Client: The target is a LuxR family transcriptional regulator from Pseudomonas: MALAARLTGREVTVARLVAQGLSSKRIARELGISDLTVRKHRENVLRKLELCDTAHVAVCWPLIARVLQSDAAADPTIF

The starting nanobody, numbered sequentially like the target, is: QVQLQESGGGLVQPGGSLRLSCAASGLIGSFRIMSWYRQAPGKERELVATTIGASVLTQYADSVKGRFTISRDNAKNTVSLQMNSLKPEDTAVYYCNLKVLRGGRLENYWGQGTQVTVSS

Consultant: Every structure and binding outcome here is a prediction from modeled complexes, not a measurement.

Client: In the first trial, does L57I/K99Y cost us any binding?

Consultant: No, it gains predicted binding. The starting design has no reliable pose, but now Ile57 in CDR2 rests against the target's Leu7 and Leu68, and Tyr99 in CDR3 against its Leu63 and Phe79. An aromatic ring plausibly suits those nonpolar partners better than charged lysine. Both changes carry forward.

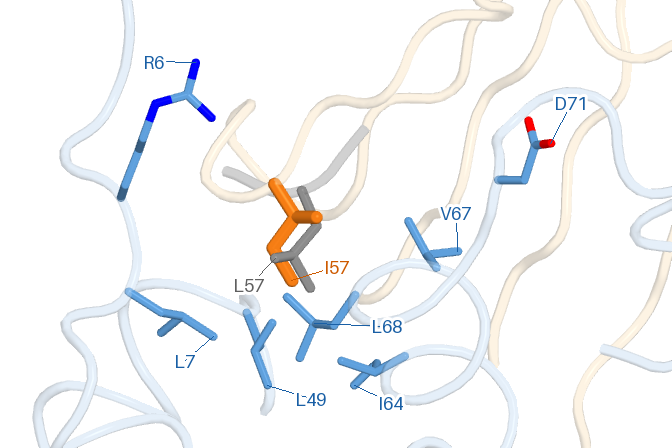
L57I near the target's Leu7 and Leu68, with old side chains gray, new ones orange and target residues blue. The close-ups each come from a single predicted structure, whose polar contacts are dashed; the text goes by what most predictions agree on, which may be fewer bonds.

Client: If the best design so far acquires I33V/I57P, which way would binding move?

Consultant: Far downward, most likely. Ile33 in CDR1 touches the target's Leu63, and Ile57 its Leu7 and Leu68, but the variant has no dependable pose. Proline may distort CDR2, while valine offers less nonpolar surface.

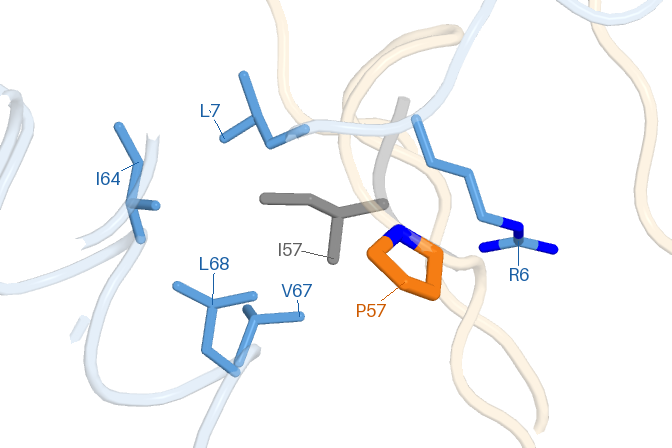
I57P laid onto the earlier pose, near the target's Leu7 and Leu68.

Client: If we introduce I33V/I52M/S55G, should we expect improvement?

Consultant: Yes, improvement is expected, and we keep all three. Val33 still meets the target's Leu63, which casts suspicion on proline in the previous trial. In CDR2, Ile52 touches the target's Ile64 and Val67; longer, flexible Met52 also reaches Leu49 and Leu68. Gly55 makes no lasting contact, but the binder's Phe31 and Ala54 gain backbone hydrogen bonds with the target's Glu50 and Lys48, respectively.

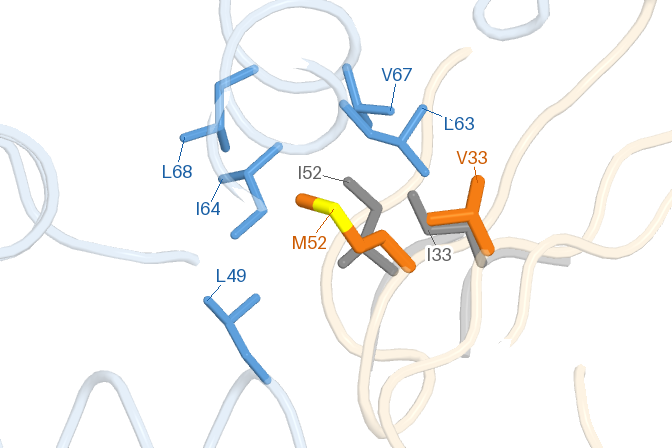
I52M and I33V beside the target's Leu49, Leu63, Ile64, Val67 and Leu68.

Client: Is the A54S/L106E variant a weaker or stronger partner?

Consultant: Much weaker, the modeling suggests, with no credible pose. Ala54 in CDR2 lies against the target's Glu50, and Leu106 in CDR3 against its Cys60 and Leu63. Putting a charge on that nonpolar patch is probably costly, though serine may contribute.

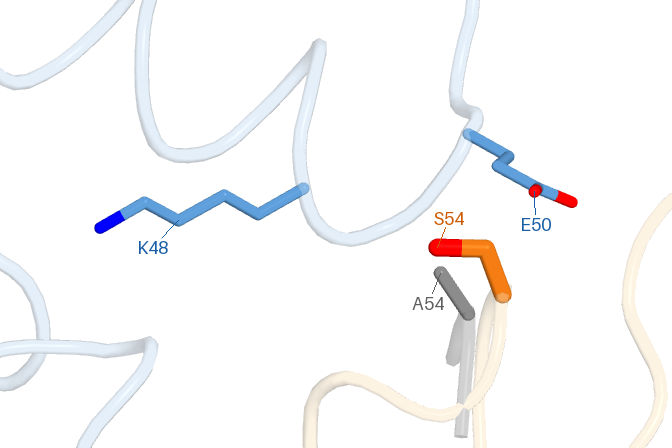
A54S near the target's Lys48 and Glu50.

Client: Does S30V/F31L/V33E cost us anything?

Consultant: Yes, much predicted binding is lost, along with any clear pose. In CDR1, Ser30 only grazes the target's Glu50, but Phe31 nestles among its Leu49, Leu51, Cys60, Leu63 and Ile64. Leucine may underfill that site, and Glu33 would bring a charge to the same Leu63.

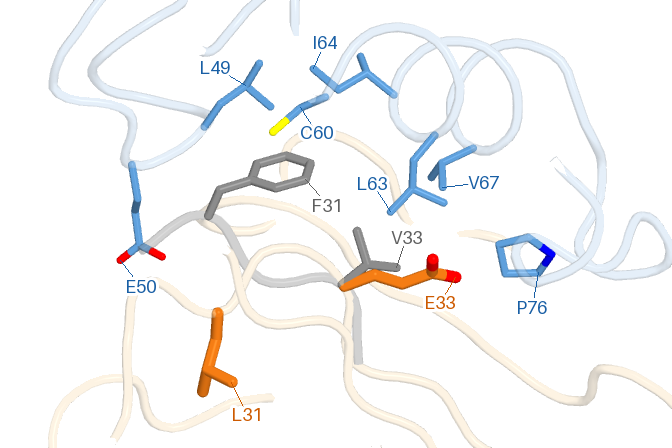
F31L and V33E laid onto the earlier pose, near the target's Leu49, Cys60, Leu63 and Ile64.

Client: Suppose we add F31W/Y99D. Where does binding go?

Consultant: Steeply downward, most likely. Trp31 hydrogen-bonds to the backbone of the target's Leu49, but loses phenylalanine's packing on Leu49 and Ile64 and its backbone bond with Glu50. Asp99 keeps only the target's Leu63, giving up Thr77 and Phe79. An oversized ring and a charge beside leucine could both hurt.

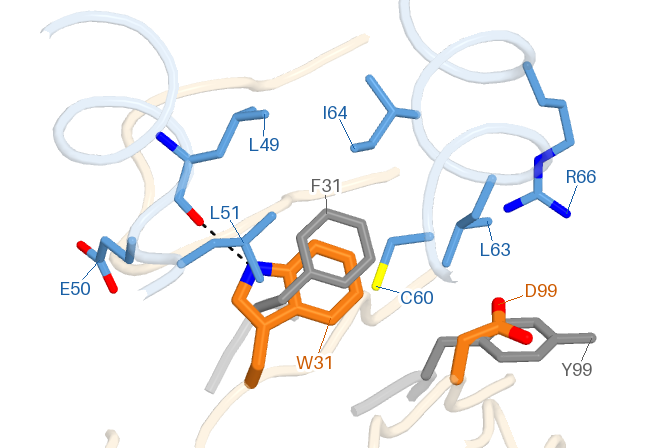
F31W and Y99D near the target's Leu49, Glu50, Leu63 and Ile64.

Client: Should we expect S30A/T58R to improve the binder?

Consultant: No, expect a large decline. Ala30 loses serine's faint touch on the target's Glu50, and CDR2 position 58 has no stable contact before or after. The pose shifts, costing Phe31 its contact with the target's Leu49 and its backbone bond with Glu50. The changed residues' own contacts don't explain that shift.

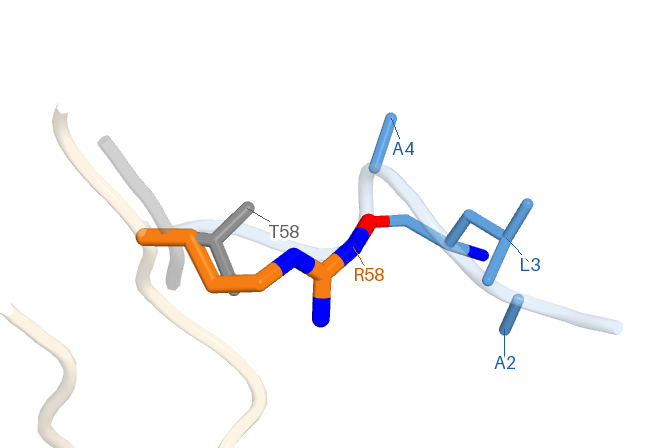
T58R near the target's Ala2, Leu3 and Ala4.

Client: Does T50D make a weaker or stronger partner?

Consultant: Stronger, by prediction, so it stays. Thr50 in CDR2 simply rests on the target's Val67; Asp50 keeps that contact and forms a salt bridge with Arg66. The pose adjusts, and the binder's framework joins in around that arginine, Tyr37 with a hydrogen bond and Leu47 by packing. Complementary charge seems to outweigh the contacts lost, including Phe31's with the target's Leu49.

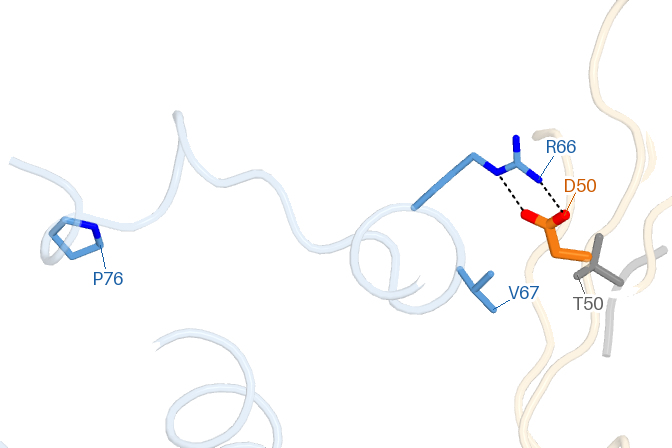
T50D beside the target's Arg66 and Val67.

Client: Is there a binding cost to S30G/G104S?

Consultant: No, predicted binding rises, and both carry forward. Gly104 in CDR3 hardly reaches the target's His56 and Val59, whereas Ser104 has a hydroxyl that hydrogen-bonds to His56. Gly30 gives up serine's bond, in the shifted pose, to the backbone of the target's Glu50, but Phe31 regains the target's Leu49. Either change could be responsible.

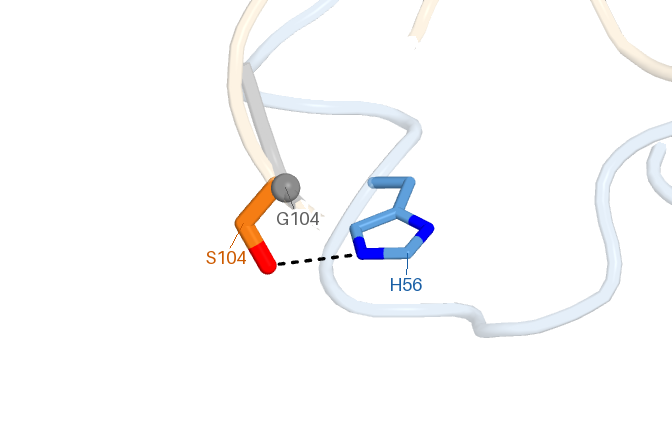
G104S beside the target's His56.

Client: With S35V/D50I/L106W added, which direction would binding take?

Consultant: Sharply downward, most likely. Ile50 cannot form the salt bridge to the target's Arg66, and Val35 in CDR1 loses serine's light touch there. The pose moves, and framework Tyr37 and Leu47 also let go of that arginine. Bulky Trp106 keeps the target's Leu63 but trades Val59 and Cys60 for Phe79, apparently without compensating.

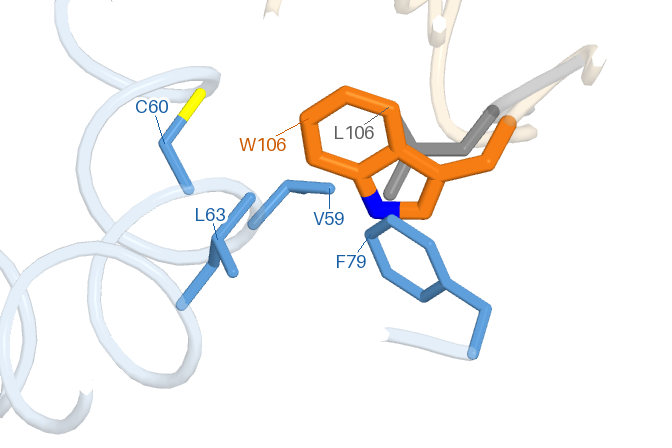
L106W near the target's Val59, Cys60, Leu63 and Phe79, with the old binder laid onto the new pose.

Client: If we introduce D50P/S104A, should the binder improve?

Consultant: No, expect a severe decline, with no reliable pose. Proline lacks the charge that pairs with the target's Arg66, and alanine lacks the hydroxyl that bonds to its His56. Removing both polar anchors is a plausible cause.

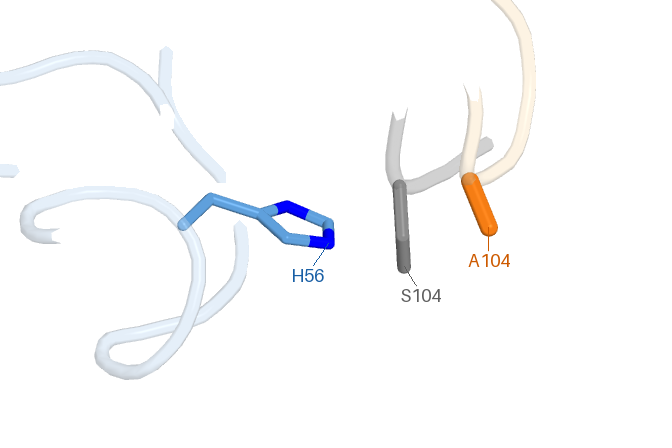
S104A laid onto the earlier pose, beside the target's His56.

Client: Is I28S/G29P/R32N a weaker or stronger partner?

Consultant: Stronger, it appears from the model, and all three are kept. None of these CDR1 positions holds onto the target before or after, and the binder's Arg72 even loses a salt bridge with the target's Glu50. Contacts don't explain the gain; perhaps proline steadies the loop carrying Phe31.

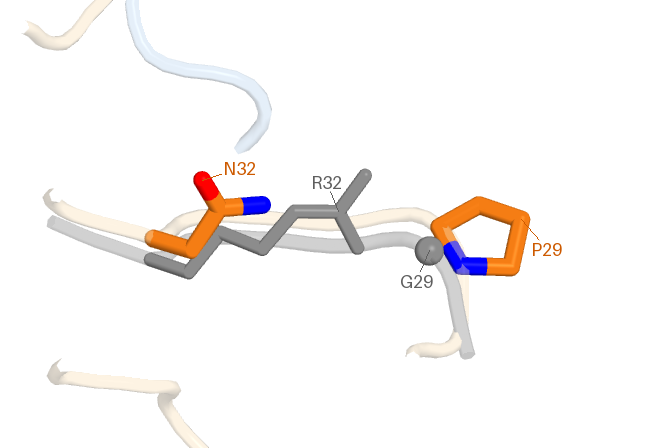
R32N and G29P, with no target residue close enough to draw.

Client: Do we give up any binding with G30S/G103R?

Consultant: Yes, a large loss is predicted. Gly103 in CDR3 hydrogen-bonds through its backbone to the target's His56; Arg103 finds no lasting partner, nor does Ser30. Phe31 also loses the target's Leu49 and its backbone bond with Glu50, despite gains elsewhere. Glycine may permit loop shapes that these contacts need.

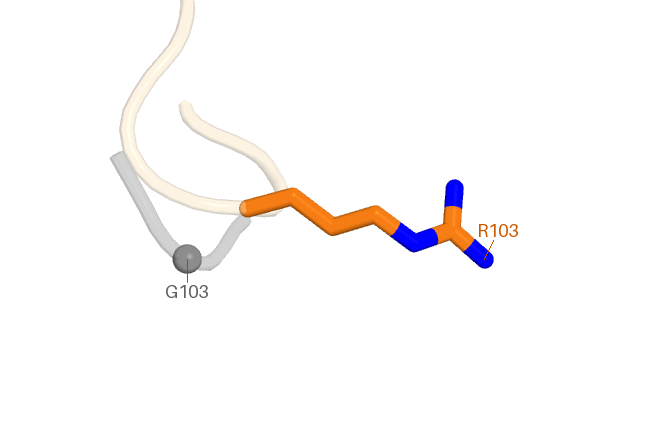
G103R, with no target residue close enough to draw.

Client: If the best design so far takes on F31L/V33T/Y99A, where would binding head?

Consultant: A long way down, most likely, and no convincing pose emerges. Phe31, Val33 and Tyr99 all press on the target's Leu63, with Val33 also meeting Val67. Removing two rings and adding a hydroxyl probably leaves that nonpolar surface poorly covered.

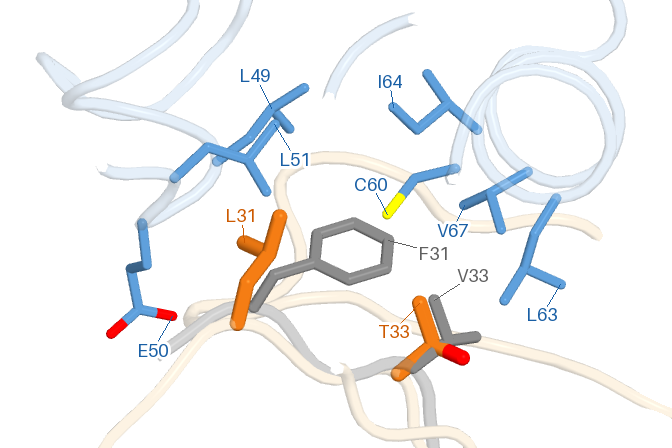
F31L and V33T laid onto the earlier pose, near the target's Leu49, Leu63, Ile64 and Val67.

Client: Should we expect a better binder from Y99W?

Consultant: No, expect no meaningful change. Tyr99 now touches only the target's Leu63; tryptophan keeps that and adds Phe79, without evident benefit. Either aromatic ring seems adequate, and tyrosine stays.

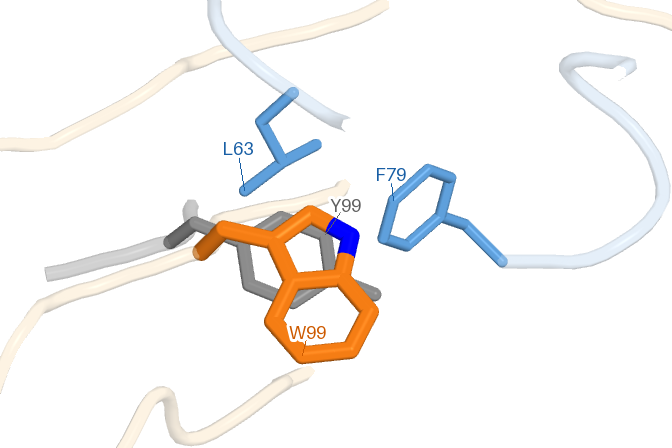
Y99W beside the target's Leu63 and Phe79.

Client: Would G30L/D50N/I57V be weaker or stronger?

Consultant: Far weaker, the prediction says, with no trustworthy pose. Asn50 resembles aspartate in shape but has no charge for the target's Arg66. Gly30 and Ile57 only brush the target, which points toward the salt bridge, although leucine could also disturb CDR1.

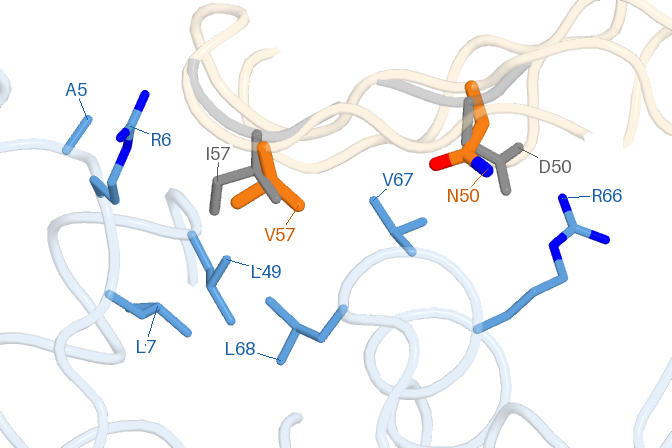
I57V and D50N laid onto the earlier pose, near the target's Leu7, Arg66, Val67 and Leu68.

Client: Does L101E cost us binding?

Consultant: Yes, predicted binding drops. Leu101 in CDR3 lies against the target's His56 and Cys60. Glutamate keeps both contacts and adds a hydrogen bond to His56, yet that probably fails to repay the cost of shielding a charge from water.

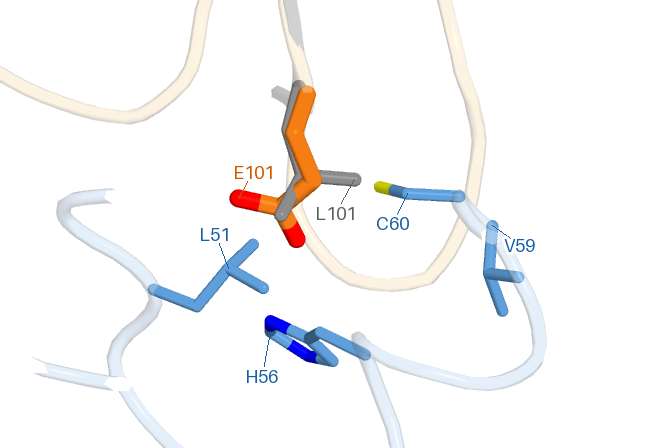
L101E beside the target's His56 and Cys60.

Client: Imagine adding G30N/L101S/G103Y. Which way does binding move?

Consultant: Well downward, most likely. Asn30 skims the target's Glu50 much as glycine does. Ser101 hydrogen-bonds to the target's His56 but abandons leucine's packing there and on Cys60, while Tyr103 and Ser104 lose their bonds to that histidine. The CDR3 tip appears to fit poorly.

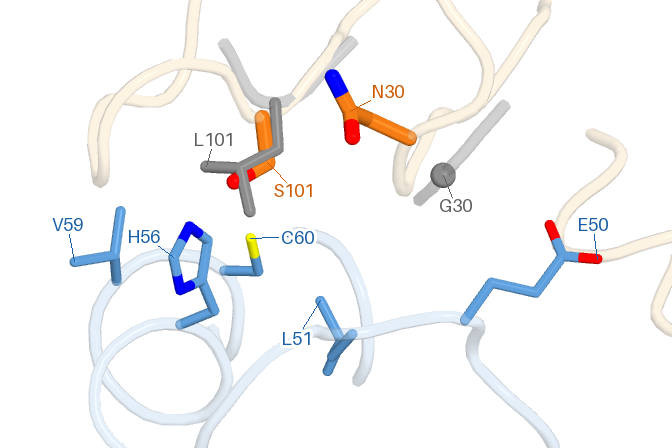
L101S and G30N near the target's Glu50, His56 and Cys60.

Client: If we introduce D50E/I57T/Y99D, should we expect a gain?

Consultant: No, expect a large decline. Glu50 preserves the salt bridge with the target's Arg66, but framework Tyr37 and Leu47 lose that arginine, perhaps because the longer side chain repositions it. Thr57 sits more firmly on the target's Val67 and Leu68 than isoleucine does, while Asp99 again puts a charge against Leu63. No single change can be blamed.

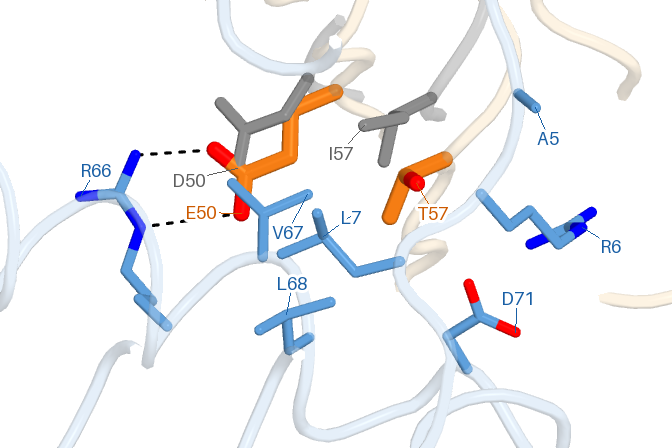
I57T and D50E near the target's Arg66, Val67, Leu68 and Asp71.

Client: Which design is best overall?

Consultant: The one completed by I28S/G29P/R32N, which also carries L57I/K99Y, I33V/I52M/S55G, T50D and S30G/G104S. It has a confidently modeled interface and far better predicted binding than the start: QVQLQESGGGLVQPGGSLRLSCAASGLSPGFNVMSWYRQAPGKERELVADTMGAGVITQYADSVKGRFTISRDNAKNTVSLQMNSLKPEDTAVYYCNLYVLRGSRLENYWGQGTQVTVSS

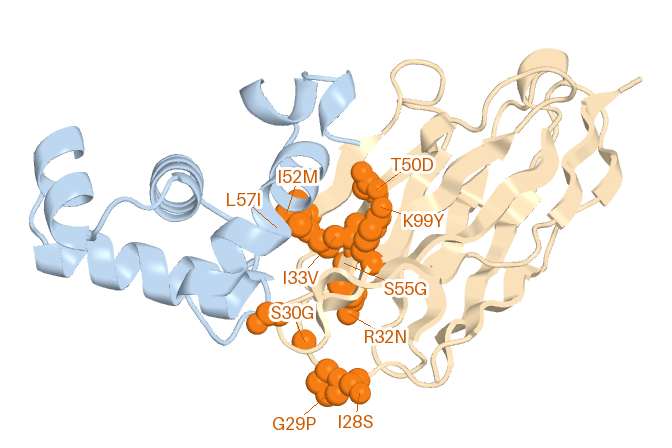
The final complex, target pale blue and binder pale orange, with side chains that differ from the start as orange spheres.

Client: What does this target want from a binder?

Consultant: The predictions favor nonpolar cover for its largely helical patch of Leu49, Leu51, Cys60, Leu63, Ile64, Val67 and Leu68. On the binder, that means phenylalanine at 31, a small hydrophobic residue at 33, methionine at 52, an aromatic at 99, and leucines at 101 and 106.

They also favor precise polar anchors. The target's Arg66 pairs with the binder's Asp50, supported by Tyr37, Leu47 and a backbone bond from Gln59. Its His56 takes hydrogen bonds from the binder's Gly103 and Ser104, and its Glu50 a backbone bond from Phe31.

The predictions discourage charges against the nonpolar patch, most clearly at binder position 101. They also disfavor resizing Phe31, replacing Asp50, bulk at 103 and proline at 57, though those changes all come in combinations. An extra contact alone does not guarantee better predicted binding.